Client: My target is a bacterial desulfoferrodoxin ferrous iron-binding domain-containing protein: MKRRGFLQTGLVAAGAALALPVRTFGADCADMAGGLYYTVESPGRWAAKAAGHAPNVSVRSGADGAILQVVTGHEMKPFEHYIIKHVVLNDRFRFVSETMFDPTSGKAPVSEFHVGNYRGKLYVLSVCNKHDTWLKEVDLT

My starting design is a 67-residue minibinder: FEIILLSASSENEEEARRVLKEAGIEEKIPELLRGSRSSRQRYGRYHFSLAKSGNRIFVLYHRLFER

Predicted complex (target, then binder):
């Protein structure tokens, strides 16, 4: 706690901007976004596809902490063109949870993730069978 | 180079590394990324997205279906 006070003082002053080595694992993203995965800001080869493929994430409070609702506004044509799954990764790009979709169900690709008291960044993926993996960053302050 | 697997599922990480090797993708990484910063590779029901950053190769792995 007291060690964190000194570190928190530094973070309060400008920690997010000055020394963020933990974030840099994901912050090499200039080479990764638009290639490894795609975002609205860096759609790469899929420039015309961002609106229908990037996940839309909203956050609400539940009884046991934060809940993410994830929606991809995309058709679900069974095994031809659909959203395979939504995935939540932590700030180190490690697996937290996923929701697999059944494209024959007639349901839109909507999911919920209960992330408890998690603080910091999460990366939400929407995976299309044709147009690769799309990412939205979520900050849970 | 170092291969950093960004797993879509932690229980599948060892399988993903094995598949990368068996598919011949691991040995072709220098080739696949020589003129390009990223590559997309499909092997059976698996999809790999690869990108180079410094001395590291980041690999995003997922299965396209359960079978």
């Amino acid at each position: 706690m007291k060690r964190r006070g000194f570190l928190q003082t530094g973070l309060v002053a400008a920690g997010a901007a000055l020394a963020l080595p933990v974030r840099t694992f994901g912050a090499d993203c200039a080479d990764m976004a638009g290639g490894l995965y795609y975002t609205v800001e860096s759609p790469g080869r899929w420039a015309a596809k961002a609106a229908g493929h990037a996940p839309n994430v909203s956050v609400r409070s539940g009884a046991d902490g934060a809940i993410l609702q994830v929606v991809t506004g995309h058709e679900m044509k069974p095994f031809e063109h659909y959203i395979i799954k939504h995935v939540v990764l932590n700030d180190r790009f490690r697996f937290v949870s996923e929701t697999m979709f059944d494209p024959t169900s007639g349901k839109a690709p909507v999911s919920e993730f209960h992330v408890g008291n998690y603080r910091g960044k999460l990366y939400v993926l929407s995976v299309c069978n044709k147009h690769d993996t799309w990412l939205k960053e979520v900050d849970l302050t | 180079f170092e291969i950093i697997l960004l797993s879509a599922s932690s229980e599948n990480e060892e399988e993903a590394r094995r598949v990368l090797k068996e598919a011949g993708i691991e040995e072709k990484i220098p080739e696949l990324l020589r003129g390009s910063r990223s590559s997309r590779q499909r092997y059976g029901r698996y999809h790999f997205s690869l990108a180079k950053s410094g001395n590291r190769i980041f690999v995003l792995y997922h299965r396209l279906f359960e079978r």

How does it sit?

Consultant: All structures and binding changes here are computed, not measured. The binder lays its strands against the target. Its L6 and F58 cover target F25, while S49, A51 and L60 gather around target L36. Binder E13, R37 and R40 form salt bridges with target R94, D31 and D132, respectively. This is our first template, the best design so far.

Client: Tell me whether I4→M, H47→N and L50→K affect binding.

Consultant: They seem to: predicted binding weakens sharply, leaving no reliable pose. Binder H47 normally hydrogen-bonds to target D132, L50 grazes L36, and I4 has no steady contact. No single mutation can be blamed.

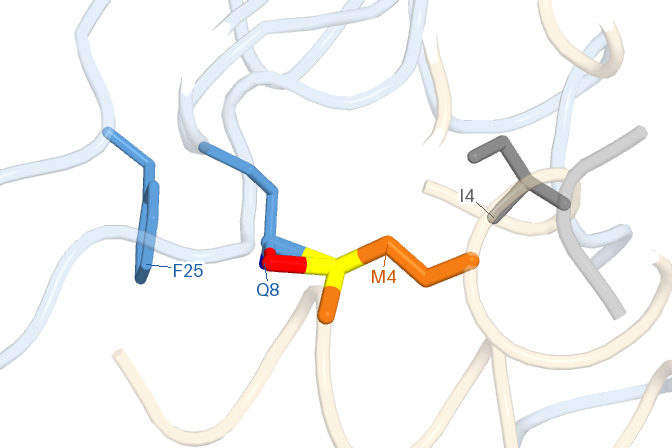
Binder I4→M near target Q8 and F25, with the old side chain gray, the new orange and target residues blue. Here and below, any dashes link polar atoms that lie close in one sampled model; the text goes by what most predictions agree on, which may be fewer bonds.

Client: How would A8→S change the interaction?

Consultant: It likely wouldn't. Binder position 8, in a loop, goes from brushing target F95 and its neighbors to a backbone hydrogen bond with F95, without evident benefit.

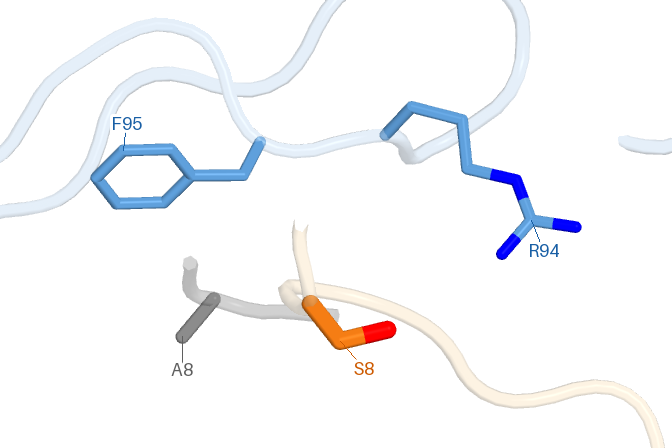
A8→S beside target R94 and F95.

Client: Do L6→T and R37→S reduce binding?

Consultant: No, predicted binding holds. The smaller threonine keeps target F93 but loses F25, and serine drops the D31 salt bridge. The binder shifts, and new hydrogen bonds to target K85 and E98 may compensate.

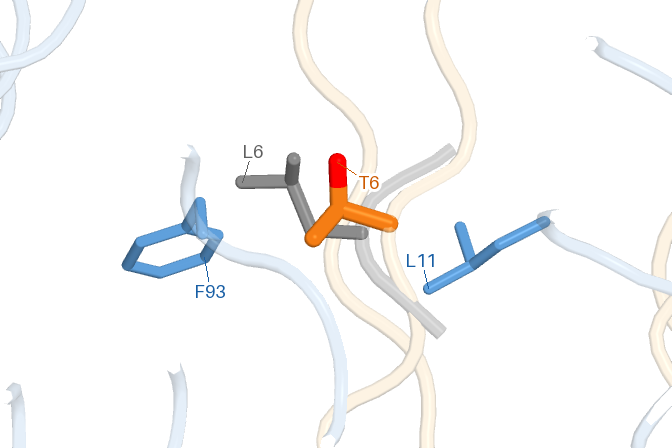
L6→T with target L11 and F93.

Client: Would swapping the template for the S38→A, F58→M, L60→R design improve our hit?

Consultant: No, a large predicted setback, with no dependable placement. In the template these positions cover target G35, F25, M32, L36 and T133. Losing a ring and adding charge on this largely nonpolar patch could both hurt.

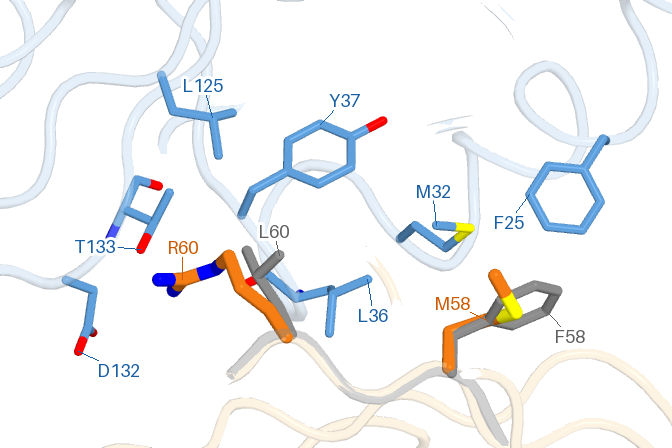
F58→M and L60→R on the earlier pose, near target F25, M32, L36 and T133.

Client: Tell me whether E66→Q affects binding.

Consultant: It doesn't appear to. The binder's loop glutamate only skims target M100 and glutamine finds no steady partner, so this charge seems dispensable.

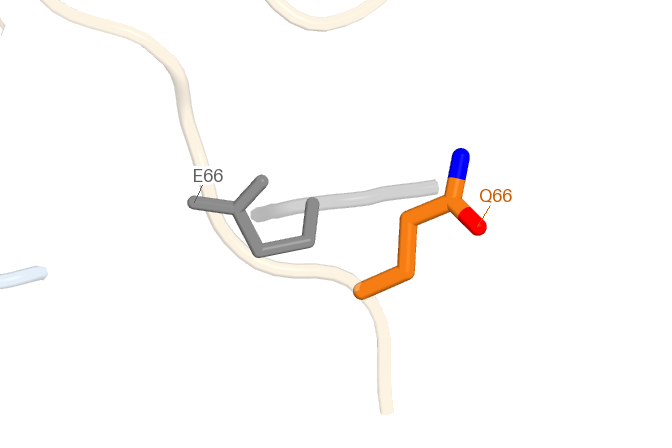
E66→Q, with no target residue close enough to draw.

Client: How would R40→F, S49→F and L64→G change the interaction?

Consultant: They are predicted to weaken it, and the pose becomes uncertain. Phenylalanines cannot reproduce binder R40's salt bridge to target D132 or S49's side-chain hydrogen bonding near G35 and L36. Glycine removes the side chain resting on target I84. Any of these could matter.

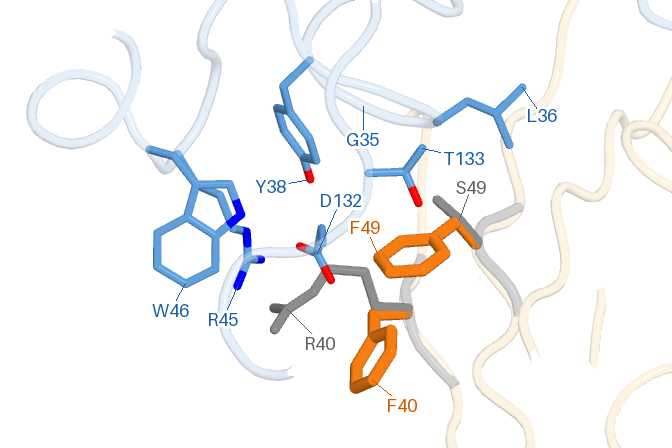
R40→F and S49→F on the earlier pose, near target G35, L36, R45 and D132.

Client: Do S10→Y and V59→A reduce binding?

Consultant: Yes, in the prediction, and no clear pose emerges. The original residues lie only lightly against target F95 and L36, so contacts don't explain it.

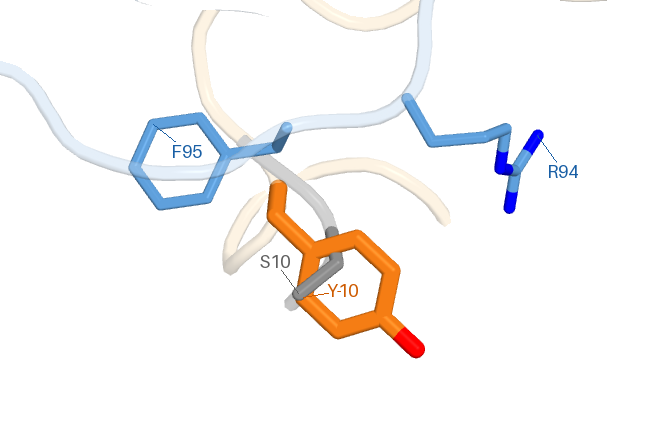
S10→Y on the earlier pose, near target R94 and F95.

Client: Would the L60→Q, E66→D design improve our hit?

Consultant: No, it looks like a lateral change in predicted binding. Glutamine keeps leucine's packing on target L36 and T133 and adds a hydrogen bond to T133, while aspartate reaches F79. However, the binder shifts and loses H47's bond to target D132.

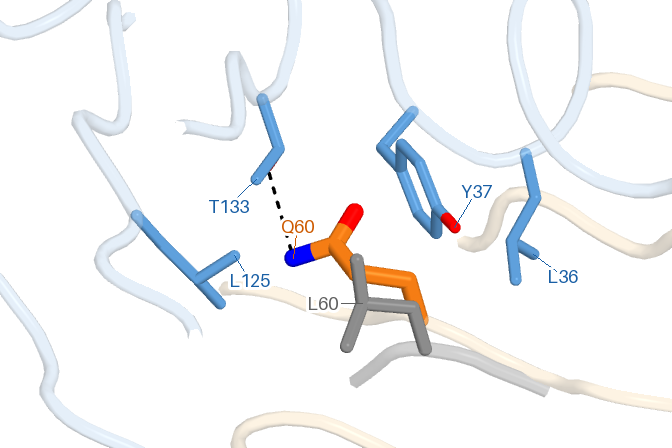
L60→Q among target L36, Y37, L125 and T133.

Client: Tell me whether R37→Y, L60→Y and R63→H affect binding.

Consultant: They seem to: modelled binding falls steeply, without a trustworthy pose. The salt bridge to target D31 is forfeited, and a bulky ring replaces the leucine on L36 and T133. Binder R63 has no steady contact to lose.

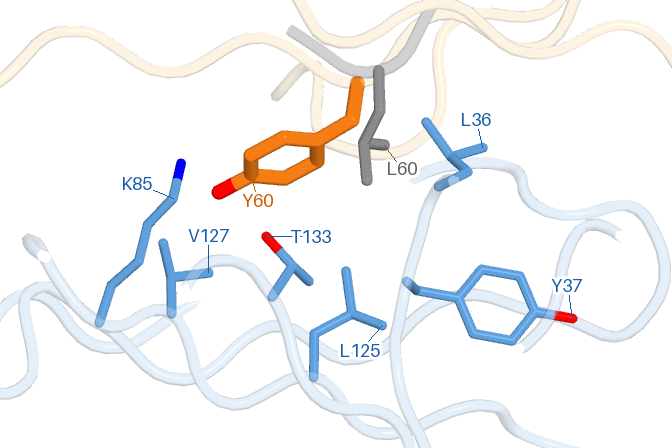
L60→Y near target L36, V127 and T133.

Client: How would L60→Y alone change the interaction?

Consultant: It would weaken predicted binding greatly, again leaving the pose unresolved. This mutation could therefore account for the previous result. The space by target L36 and T133 probably suits a slimmer side chain.

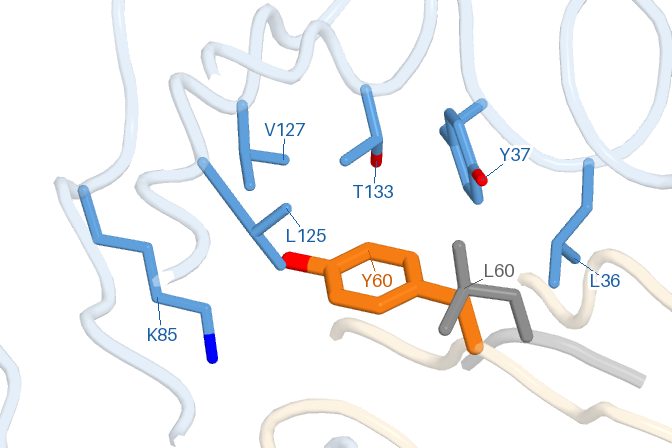
L60→Y amid target L36, Y37, K85, L125, V127 and T133.

Client: Do R37→N, L50→F and F65→P reduce binding?

Consultant: No, they increase predicted binding, and this becomes the template. Proline settles on target I84, where phenylalanine has no steady contact, and may stiffen the binder's loop. F50 still just grazes target L36. N37 gives up D31, but binder S53 now hydrogen-bonds there. The credit can't be divided.

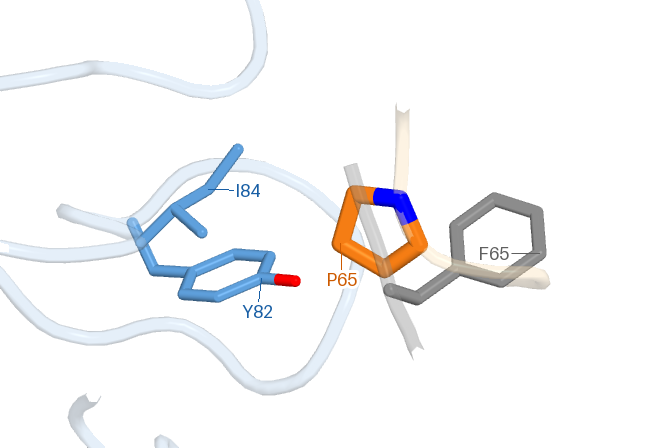
F65→P beside target Y82 and I84.

Client: Would the S53→Y, F58→N design improve our hit?

Consultant: No, a predicted setback. Tyrosine loses serine's hydrogen bonds to target D28 and D31. The small, polar asparagine keeps M32 but leaves F25 and D28, probably a poor substitute for an aromatic ring.

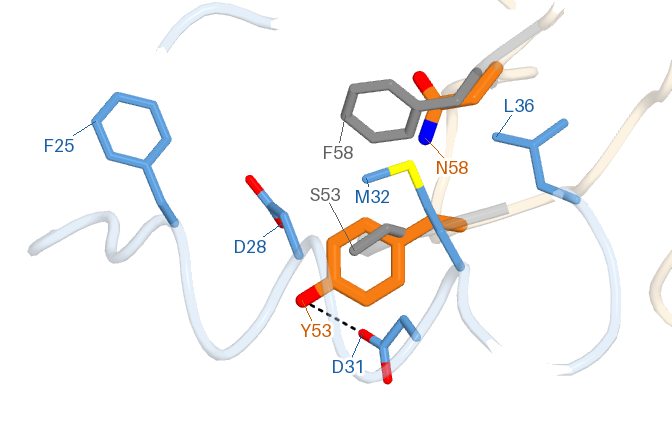
S53→Y and F58→N near target F25, D28, D31 and M32.

Client: Tell me whether L60→E affects binding.

Consultant: It seems to: predicted binding drops heavily. Glutamate still packs on target L36 and T133 and hydrogen-bonds to T133, but the pose shifts and binder F58 leaves F25. Since neutral glutamine is tolerated in an earlier design, burying a charge is the likely cost.

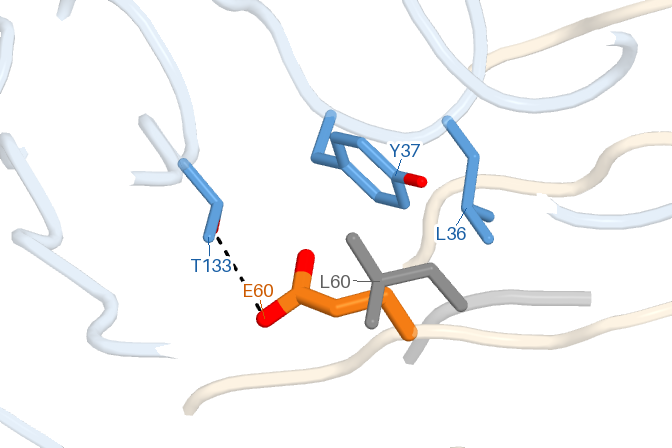
L60→E beside target L36, Y37 and T133.

Client: How would L5→M, S53→R and F58→N change the interaction?

Consultant: They are expected to weaken it. Arginine forms salt bridges with target D28 and D31, yet N58 again loses F25, and M5 loses a faint contact with R94. Both N58 designs suffer, which suggests the ring matters, though neither isolates it.

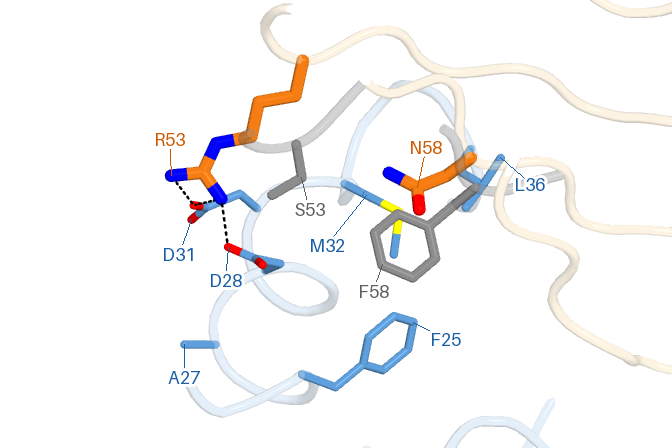
S53→R and F58→N near target F25, D28, D31 and M32.

Client: Does L6→K reduce binding?

Consultant: No, predicted binding rises greatly, making this the template. Lysine's long carbon chain preserves leucine's packing on target F93, while its amine can add the new hydrogen bond to R92's backbone. The binder also shifts, bonding to target K85 and T133 while giving up bonds to D28, so the gain may be partly indirect.

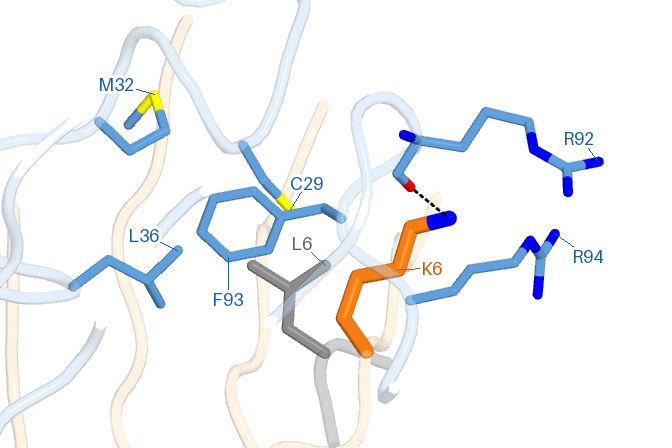
L6→K near target R92, F93 and R94.

Client: Would the E13→R, V59→T, L64→F design improve our hit?

Consultant: No, a major predicted setback. The charge reversal in the binder's helix breaks the salt bridge with target R94. F64 keeps I84 but trades K85 and V127 for N129, while T59, like valine, hardly meets L36. The cause isn't isolated.

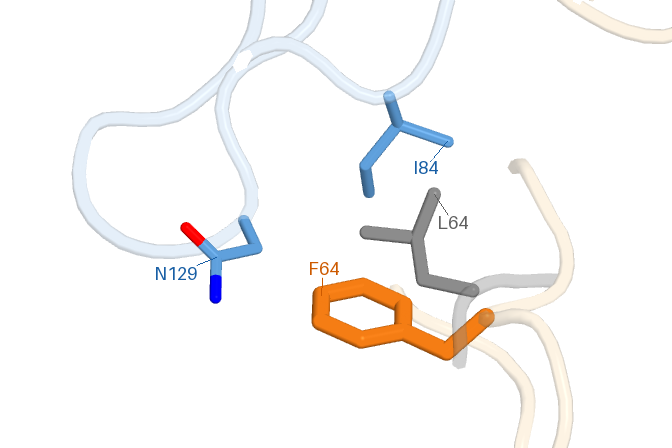
L64→F beside target I84 and N129.

Client: Tell me whether S9→G and E13→L affect binding.

Consultant: They seem to: predicted binding improves, so both carry forward. Glycine loses serine's hydrogen bond to target K85, and leucine loses the R94 salt bridge, evidently not essential. The pose shifts: binder S10 hydrogen-bonds to target E98 and E11 pairs with K85, perhaps helped by glycine's flexibility. K6's bond to target R92 disappears.

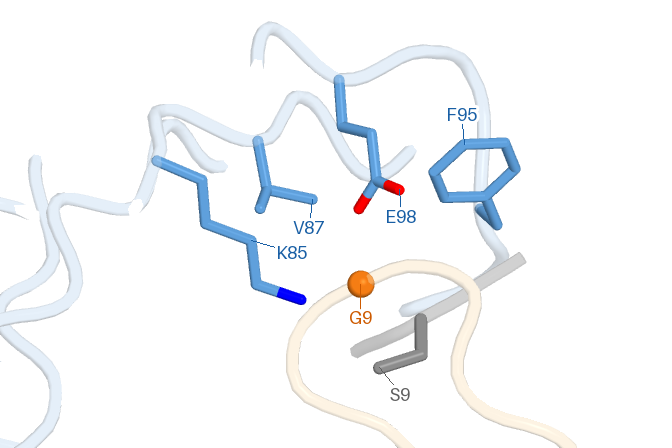
S9→G near target K85, V87, F95 and E98.

Client: Which design is best overall?

Consultant: That last one, carrying L6→K, S9→G, E13→L, R37→N, L50→F and F65→P. It has a confidently modelled interface and far better predicted binding than the start: FEIILKSAGSENLEEARRVLKEAGIEEKIPELLRGSNSSRQRYGRYHFSFAKSGNRIFVLYHRLPER

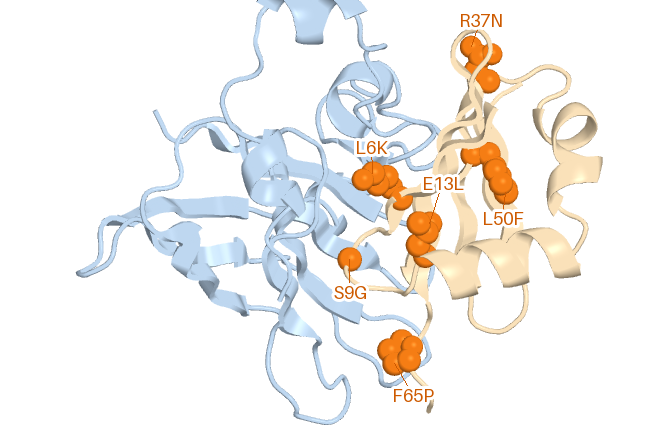
The final complex, with the target pale blue, the binder pale orange and side chains changed from the start as orange spheres.

Client: So what does this target want?

Consultant: The predictions favor a nonpolar center: an aromatic at binder position 58 over target F25, M32 and L36, small residues at 49 and 51, and a slim, uncharged side chain at 60, such as leucine. Lysine at binder position 6, finally resting on target F25, gives the clearest single gain.

Around that center, binder R40 and R42 pair with target D132, R56 with D28, and E11 with K85, while S10 bonds to E98 and P65 covers I84. These belong to the best model but are not tested individually.

Avoid tyrosine or glutamate at binder position 60, and be wary of replacing F58. Extra hydrogen bonds or salt bridges don't ensure better predicted binding when the nonpolar center is disturbed.